User: How does a binder grip a surface where acidic loops surround aromatic side chains and exposed backbone? The site is on a Streptomyces Knr4/Smi1-like domain-containing protein, and the binder has 66 residues, with two helices joined by a loop.

Target: MNETEQLLEQVTARARDAVREHGKPRPAPLADGETDRTESALGFALPPLLAALYTRVGDGGFGPEYGLLPLRQAIAAYEAGRSSDWGWPEGVLPIADLGCAMSACVDCRSETARMLLFEPNPGDPDLAWYHLSPSLADWLRDWLDGTGWFREEWDEDETDAGPWAEFSSRI

Starting binder: GRDPAEELLEAYEERYMRRIERNLDQDMEKYPDLDPDRREKQMRRARRQARRFERRIEREVEREFR

Modelled complex:
Amino acid sequence: MNETEQLLEQVTARARDAVREHGKPRPAPLADGETDRTESALGFALPPLLAALYTRVGDGGFGPEYGLLPLRQAIAAYEAGRSSDWGWPEGVLPIADLGCAMSACVDCRSETARMLLFEPNPGDPDLAWYHLSPSLADWLRDWLDGTGWFREEWDEDETDAGPWAEFSSRI
Amino acid sequence: GRDPAEELLEAYEERYMRRIERNLDQDMEKYPDLDPDRREKQMRRARRQARRFERRIEREVEREFR
Repeated sequence: MNETEQLLEQVTARARDAVREHGKPRPAPLADGETDRTESALGFALPPLLAALYTRVGDGGFGPEYGLLPLRQAIAAYEAGRSSDWGWPEGVLPIADLGCAMSACVDCRSETARMLLFEPNPGDPDLAWYHLSPSLADWLRDWLDGTGWFREEWDEDETDAGPWAEFSSRI
Repeated sequence: GRDPAEELLEAYEERYMRRIERNLDQDMEKYPDLDPDRREKQMRRARRQARRFERRIEREVEREFR
């Protein structure tokens, strides 16, 4: 069994359960050509798993926390960040609202599609970026399992993944 | 006067907590159907992030002021 297909099946099942519980339909999946046009406009490719989420599960409205953003909205947020004085890192696409102004982002320039946390509440761009998961796949598995970022209980001395050291090189 | 390192730390913590509270209030406006337990969960995350942030700032302050 292909691990990626198993993950996509689990995410799809969870998305169907959320519609039943909350009564809110999620957007239909995107056509494959729509993701190609997005990549051309951005100047970098979407990680294959991210593209598969959009084309096979839905155009946002499912997934961790408040759900993945519709792709158009994620792009608009990225472009707004890139043009802002905050210094948004190149190739880092915000894909989910984690609440409290935090975003889960995919580093589309990484080979693993690593996940980064944008945590702007300290109010300083140099203090806003942290590792979230080694990959998009790991982030989704953590969500499905209720581990990592999504765990309910934290030991007092427990250490999260640290600051993203490459931030200054990507602005 | 007060220890400059403590003043810097307190200033960062105060601004952080003000932004956290504001952004939690905005979540409730943005997502009016939000499960009541979700707000408490976000507050617990904010407190955890505050401790992580505090430790980072302490290291930066120690480096700057010995």

Advisor: It has to complement the charge, cover nonpolar patches and replace the hydrogen bonds that water would supply. All structures and mutation effects here are computed predictions, not measurements. The starting binder is the current lead, and each variant builds on whichever design holds that place.

User: What do Arg48Val and Arg52Thr do in the second helix?

Advisor: The modelled interaction is essentially unchanged, so neither is kept. Both arginines give up salt bridges to target Asp160, while Val48 still meets target Trp154 and Thr52 still meets target Tyr130. Those salt bridges appear dispensable in this setting.

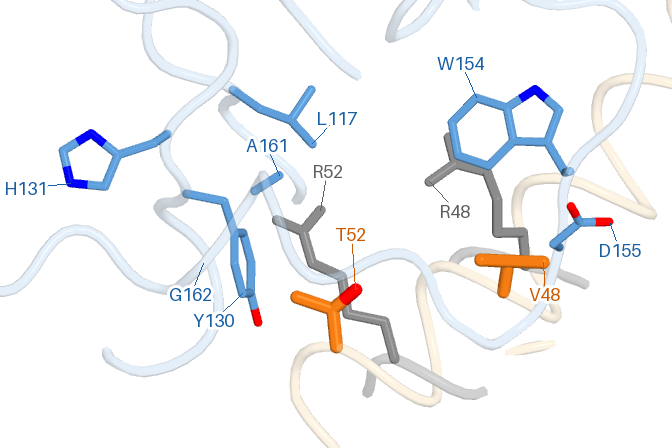
Arg48Val and Arg52Thr near target Tyr130 and Trp154, with old side chains gray, new ones orange and target residues blue. In every panel, a dashed line is a polar contact in that particular model; the text counts only contacts that most of the models share.

User: And Tyr16Leu in the first helix, with Arg44Met in the second?

Advisor: Predicted strength holds about level, and the lead stays. Leu16 still rests against target Asn121 and Pro122 but has no hydroxyl to bond with Glu119. Neutral Met44 loses the salt bridge to target Glu152. New contacts from binder Arg45 and Phe53 may compensate.

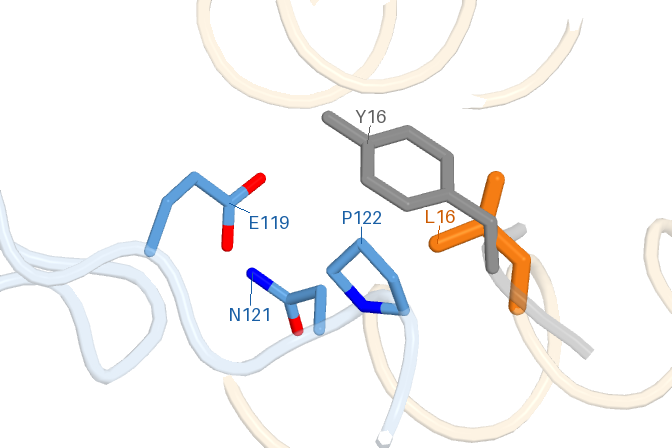
Tyr16Leu beside target Glu119, Asn121 and Pro122.

User: What about Asp27Tyr in the first helix and Arg38Asn in the second?

Advisor: The modelled interaction gets weaker. Tyr27 reaches target Tyr66 but drops aspartate's hydrogen bond to the target's Cys100 backbone, and the shorter Asn38 only grazes Tyr66. Either loss could be responsible.

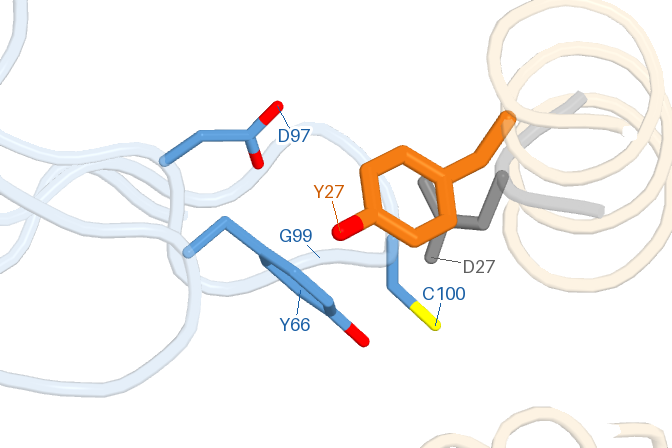
Asp27Tyr near target Tyr66, Gly99 and Cys100.

User: How do Arg19Leu, in the first helix, and Arg52Phe fare?

Advisor: They weaken predicted binding. Leucine cannot reproduce the hydrogen bonds from Arg19 to the backbone of target Asn121 and Pro122. Phe52 lies against target Tyr130, Gly162 and Pro163 but forfeits the Asp160 salt bridge. Since Arg52 was replaced earlier without evident cost, position 19 is the likelier cause.

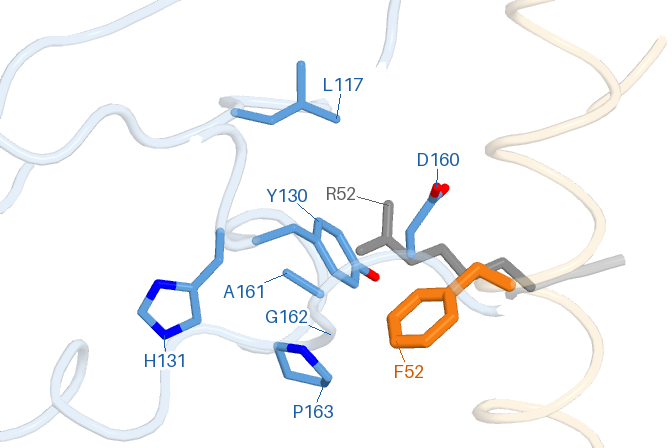
Arg52Phe among target Tyr130, Asp160 and Pro163.

User: What happens with Arg45Ile and Phe53Tyr, both in the second helix?

Advisor: The modelled interaction gets stronger, making this the current lead. Ile45 stays against target Trp149 without arginine's salt bridge to Glu65, which binder Lys41 takes over. Tyr53 contacts target Pro122 as phenylalanine did. A compact nonpolar side chain may suit the tryptophan, though neither mutation is tested alone.

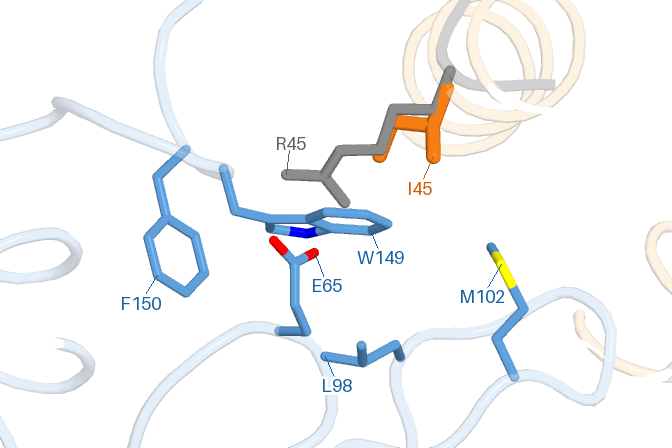
Arg45Ile near target Glu65 and Trp149.

User: Suppose Asn23Ala in the first helix joins Gln49Leu in the second?

Advisor: This variant comes out weaker in the model. Ala23 keeps contact with target Cys100 but loses Ala101 and the hydrogen bond to Asn121. Leu49 exchanges target Glu119 for the nonpolar Met102 and Leu117, a reasonable match, so the missing asparagine may be the trouble.

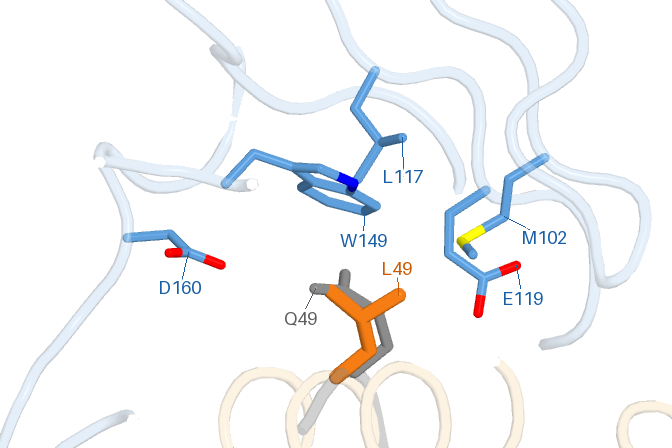
Gln49Leu among target Met102, Leu117, Glu119 and Trp149.

User: And Arg48Lys with Arg51Gln, along the second helix?

Advisor: Predicted binding declines. Lys48 remains on target Trp154 and adds hydrogen bonds to the Asp155 and Glu156 backbone, while position 51 only skims Glu156 before and after. These contacts hardly explain the decline, although binder Gln49 and Arg55 lose contacts nearby.

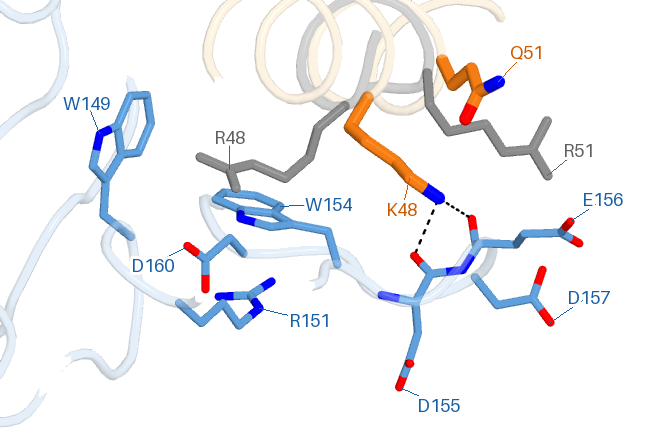
Arg48Lys and Arg51Gln beside target Trp154, Asp155 and Glu156.

User: What comes of Arg48Tyr and Ile57Thr in that helix?

Advisor: The pair strengthens the modelled interaction and joins the current lead. Where arginine only met target Trp154, Tyr48 also lies along Glu158 and Asp160, hydrogen bonding to Asp160 and the nearby backbone. A ring with a hydroxyl plausibly suits this aromatic, acidic loop. Position 57 remains marginal to target Leu127. In this lead, binder Arg51 also bonds to the loop's backbone.

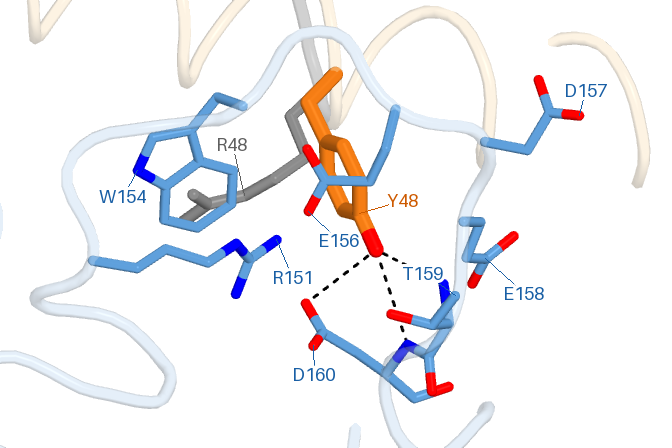
Arg48Tyr near target Trp154, Glu158 and Asp160.

User: How about Gln49Leu, Arg51Gln and Arg55Gln, all in the second helix?

Advisor: The modelled interaction becomes far weaker. Leu49 keeps glutamine's target neighbours, Met102 and Glu119. However, Gln51 loses the backbone hydrogen bonds to target Trp154 and Glu156, and Gln55 loses the salt bridge to target Glu158. Shorter, neutral side chains probably hold this acidic loop poorly.

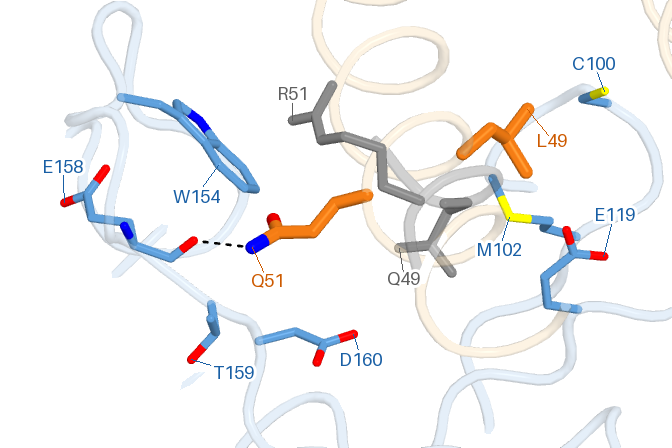
Gln49Leu and Arg51Gln with target Met102, Glu119 and Trp154.

User: What about Tyr16Trp and Ile20His in the first helix, plus Arg56Val in the second?

Advisor: Predicted strength drops sharply. Trp16 preserves tyrosine's contacts, and His20 trades target Cys100 for Met102 while adding hydrogen bonds to Glu119 and Asn121. Val56 retains only target Leu127, losing Pro163 and the hydrogen bonds to Tyr130 and the Asp126 backbone. Losing arginine's reach is a plausible cause, though it is not isolated.

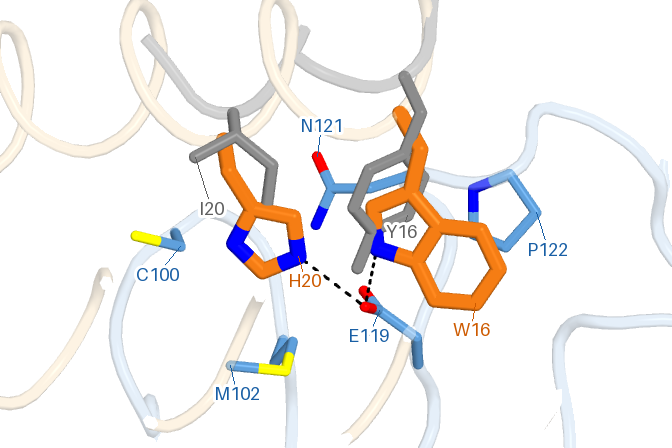
Tyr16Trp and Ile20His near target Met102, Glu119 and Asn121.

User: What follows from Tyr31Ser in the binder's loop, together with Arg52Asn?

Advisor: A much weaker modelled interaction. Tyr31 lies against target Tyr66 and hydrogen bonds to Asp97, whereas little serine makes no lasting contact. Asn52 loses arginine's salt bridge, here to target Glu158, and scarcely reaches Tyr130. Separate parts of the interface seem to loosen together.

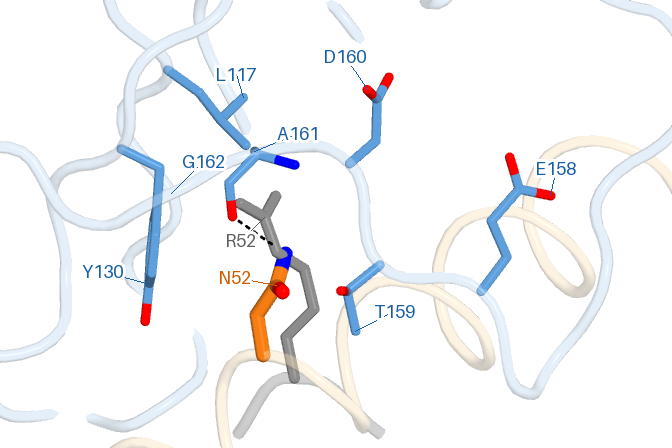
Arg52Asn near target Tyr130, Glu158 and Ala161.

User: And Arg19Leu combined with Tyr31Pro?

Advisor: Binding is predicted to be far weaker, and the binder shifts on the target. Leu19 again lacks the backbone hydrogen bonds to target Asn121 and Pro122, while Pro31 lets go of target Tyr66 and Asp97. Proline may also reshape the binder's loop.

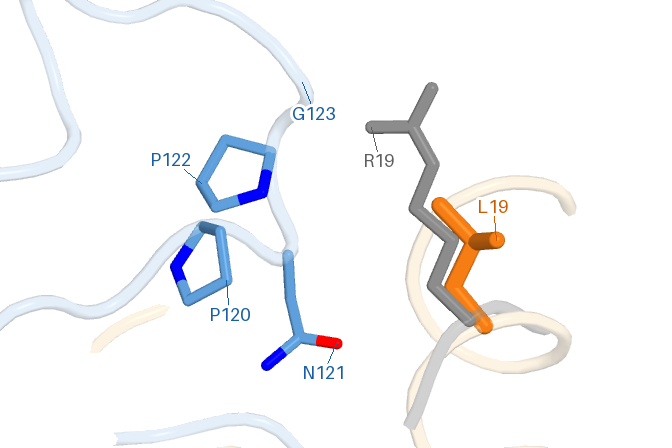
Arg19Leu beside target Asn121 and Pro122.

User: What do Asn23Asp and Tyr31Asn do?

Advisor: They greatly weaken the modelled interaction. The binder cannot be placed reliably, so its new contacts are unknown. Chemically, Asp23 brings negative charge toward an acidic target in place of the amide that bonded to target Asn121, and Asn31 lacks the ring that met target Tyr66.

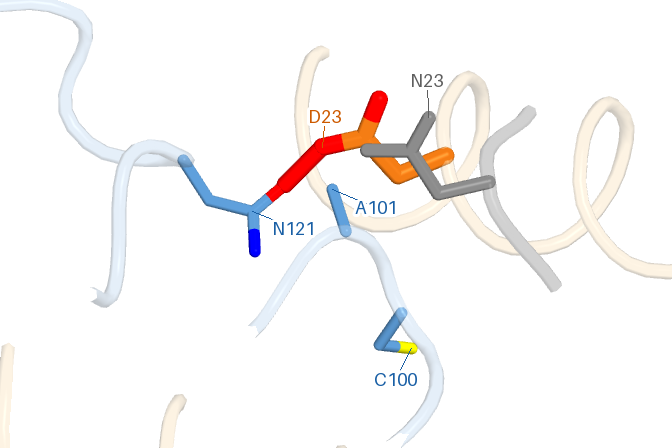
Asn23Asp with target Cys100, Ala101 and Asn121.

User: How does Arg19Leu behave alongside Arg51Asn?

Advisor: The predicted interaction weakens substantially. Asn51 keeps a backbone hydrogen bond to target Glu156 but not Trp154, and Leu19 merely brushes target Asn121. Every variant with Arg19Leu fares worse, suggesting that arginine's backbone bonds matter, although another mutation always accompanies it.

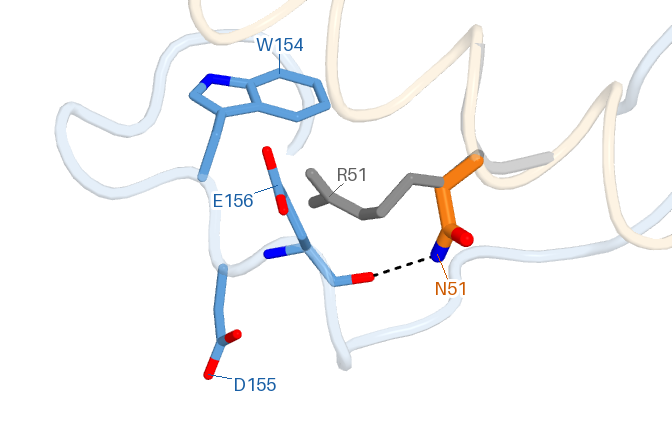
Arg51Asn beside target Trp154, Asp155 and Glu156.

User: What about Ile20Tyr, Asp27Glu and Gln49Leu?

Advisor: The modelled interaction grows stronger, and all three enter the current lead. Tyr20 adds target Met102 to isoleucine's Cys100 and Asn121 contacts. Glu27 keeps the bond to the target's Cys100 backbone and gains one to Tyr66, and its extra length may ease repulsion from target Asp97. Leu49 still meets target Met102 and Glu119. It also appears in weaker variants, so its own contribution is unclear.

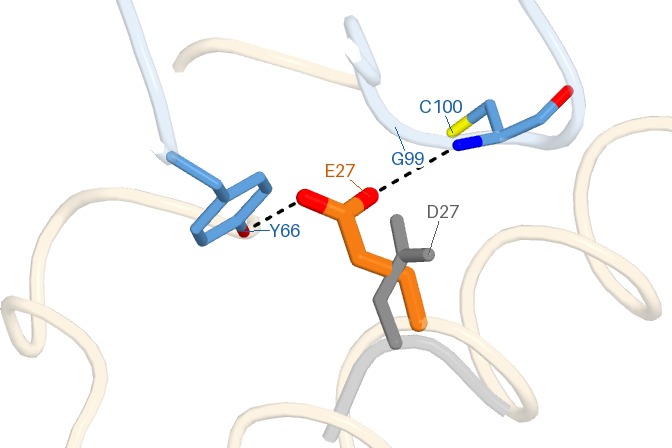
Asp27Glu near target Tyr66, Gly99 and Cys100.

User: And Arg38Thr, Arg47Lys and Arg52Val in the second helix?

Advisor: Predicted binding falls steeply, so they are not kept. Thr38 loses arginine's salt bridge to target Glu65 and its hydrogen bonds to Tyr66 and the Leu98 backbone. Lys47 hardly reaches target Glu156, and Val52 stays on target Tyr130 without the Asp160 salt bridge. Position 38 may matter most, but the effects cannot be separated.

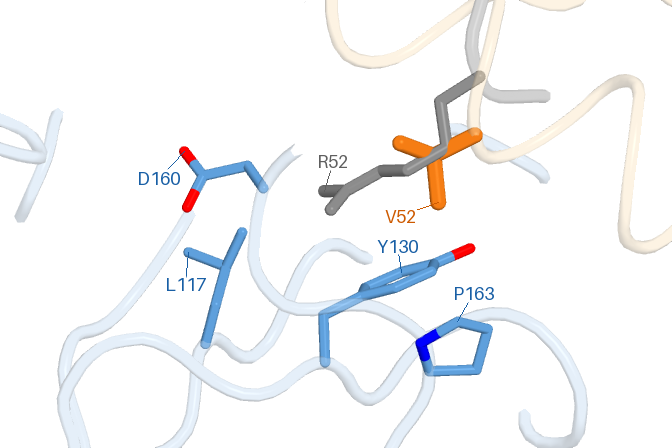
Arg52Val near target Tyr130 and Asp160.

User: Which design is best overall?

Advisor: The one carrying Ile20Tyr, Asp27Glu, Arg45Ile, Arg48Tyr, Gln49Leu, Phe53Tyr and Ile57Thr. Its modelled interaction is far stronger than the starting binder's, and its interface is predicted with confidence.

Final binder: GRDPAEELLEAYEERYMRRYERNLDQEMEKYPDLDPDRREKQMRIARYLARRYERRTEREVEREFR

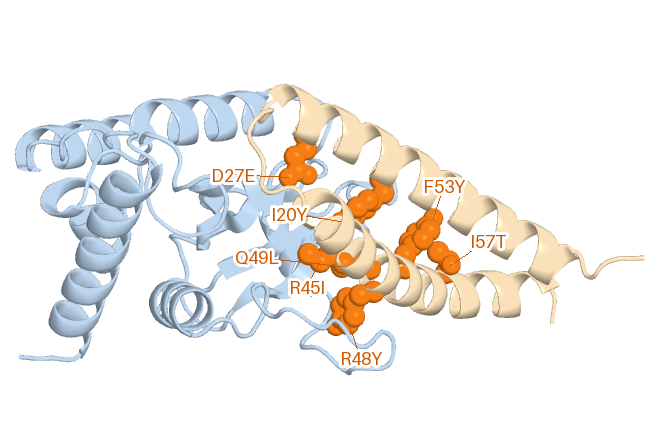
The whole final complex, with the target pale blue, the binder pale orange and side chains that differ from the start as orange spheres.

User: So what does this target want from a binder?

Advisor: The predictions favor aromatic and nonpolar contacts surrounded by long hydrogen-bonding side chains, though grouped mutations make each preference an inference. In the binder's first helix, that means Arg19 and Asn23 bonding around target Asn121, Tyr20 covering target Cys100 and Met102, and Glu27 reaching target Tyr66 while holding the Cys100 backbone. In the binder's loop, Tyr31 supplies a ring and hydroxyl for target Tyr66 and Asp97.

In the second helix, they favor nonpolar Ile45 against target Trp149, Tyr48 along target Trp154 and Asp160, and Tyr53 by target Pro122. Binder arginines at 38, 51, 55 and 56 reach acidic loops, backbone and tyrosines. Arg52 is less certain, since one replacement is tolerated while the others occur in weaker variants.

The predictions argue against shortening those arginines, removing the ring at binder position 31, or giving up hydrogen-bond donors at 19 and 23. Positive charge alone seems insufficient on this acidic surface: the favored design exchanges arginines at 45 and 48 for neutral side chains that lie against the target's tryptophans.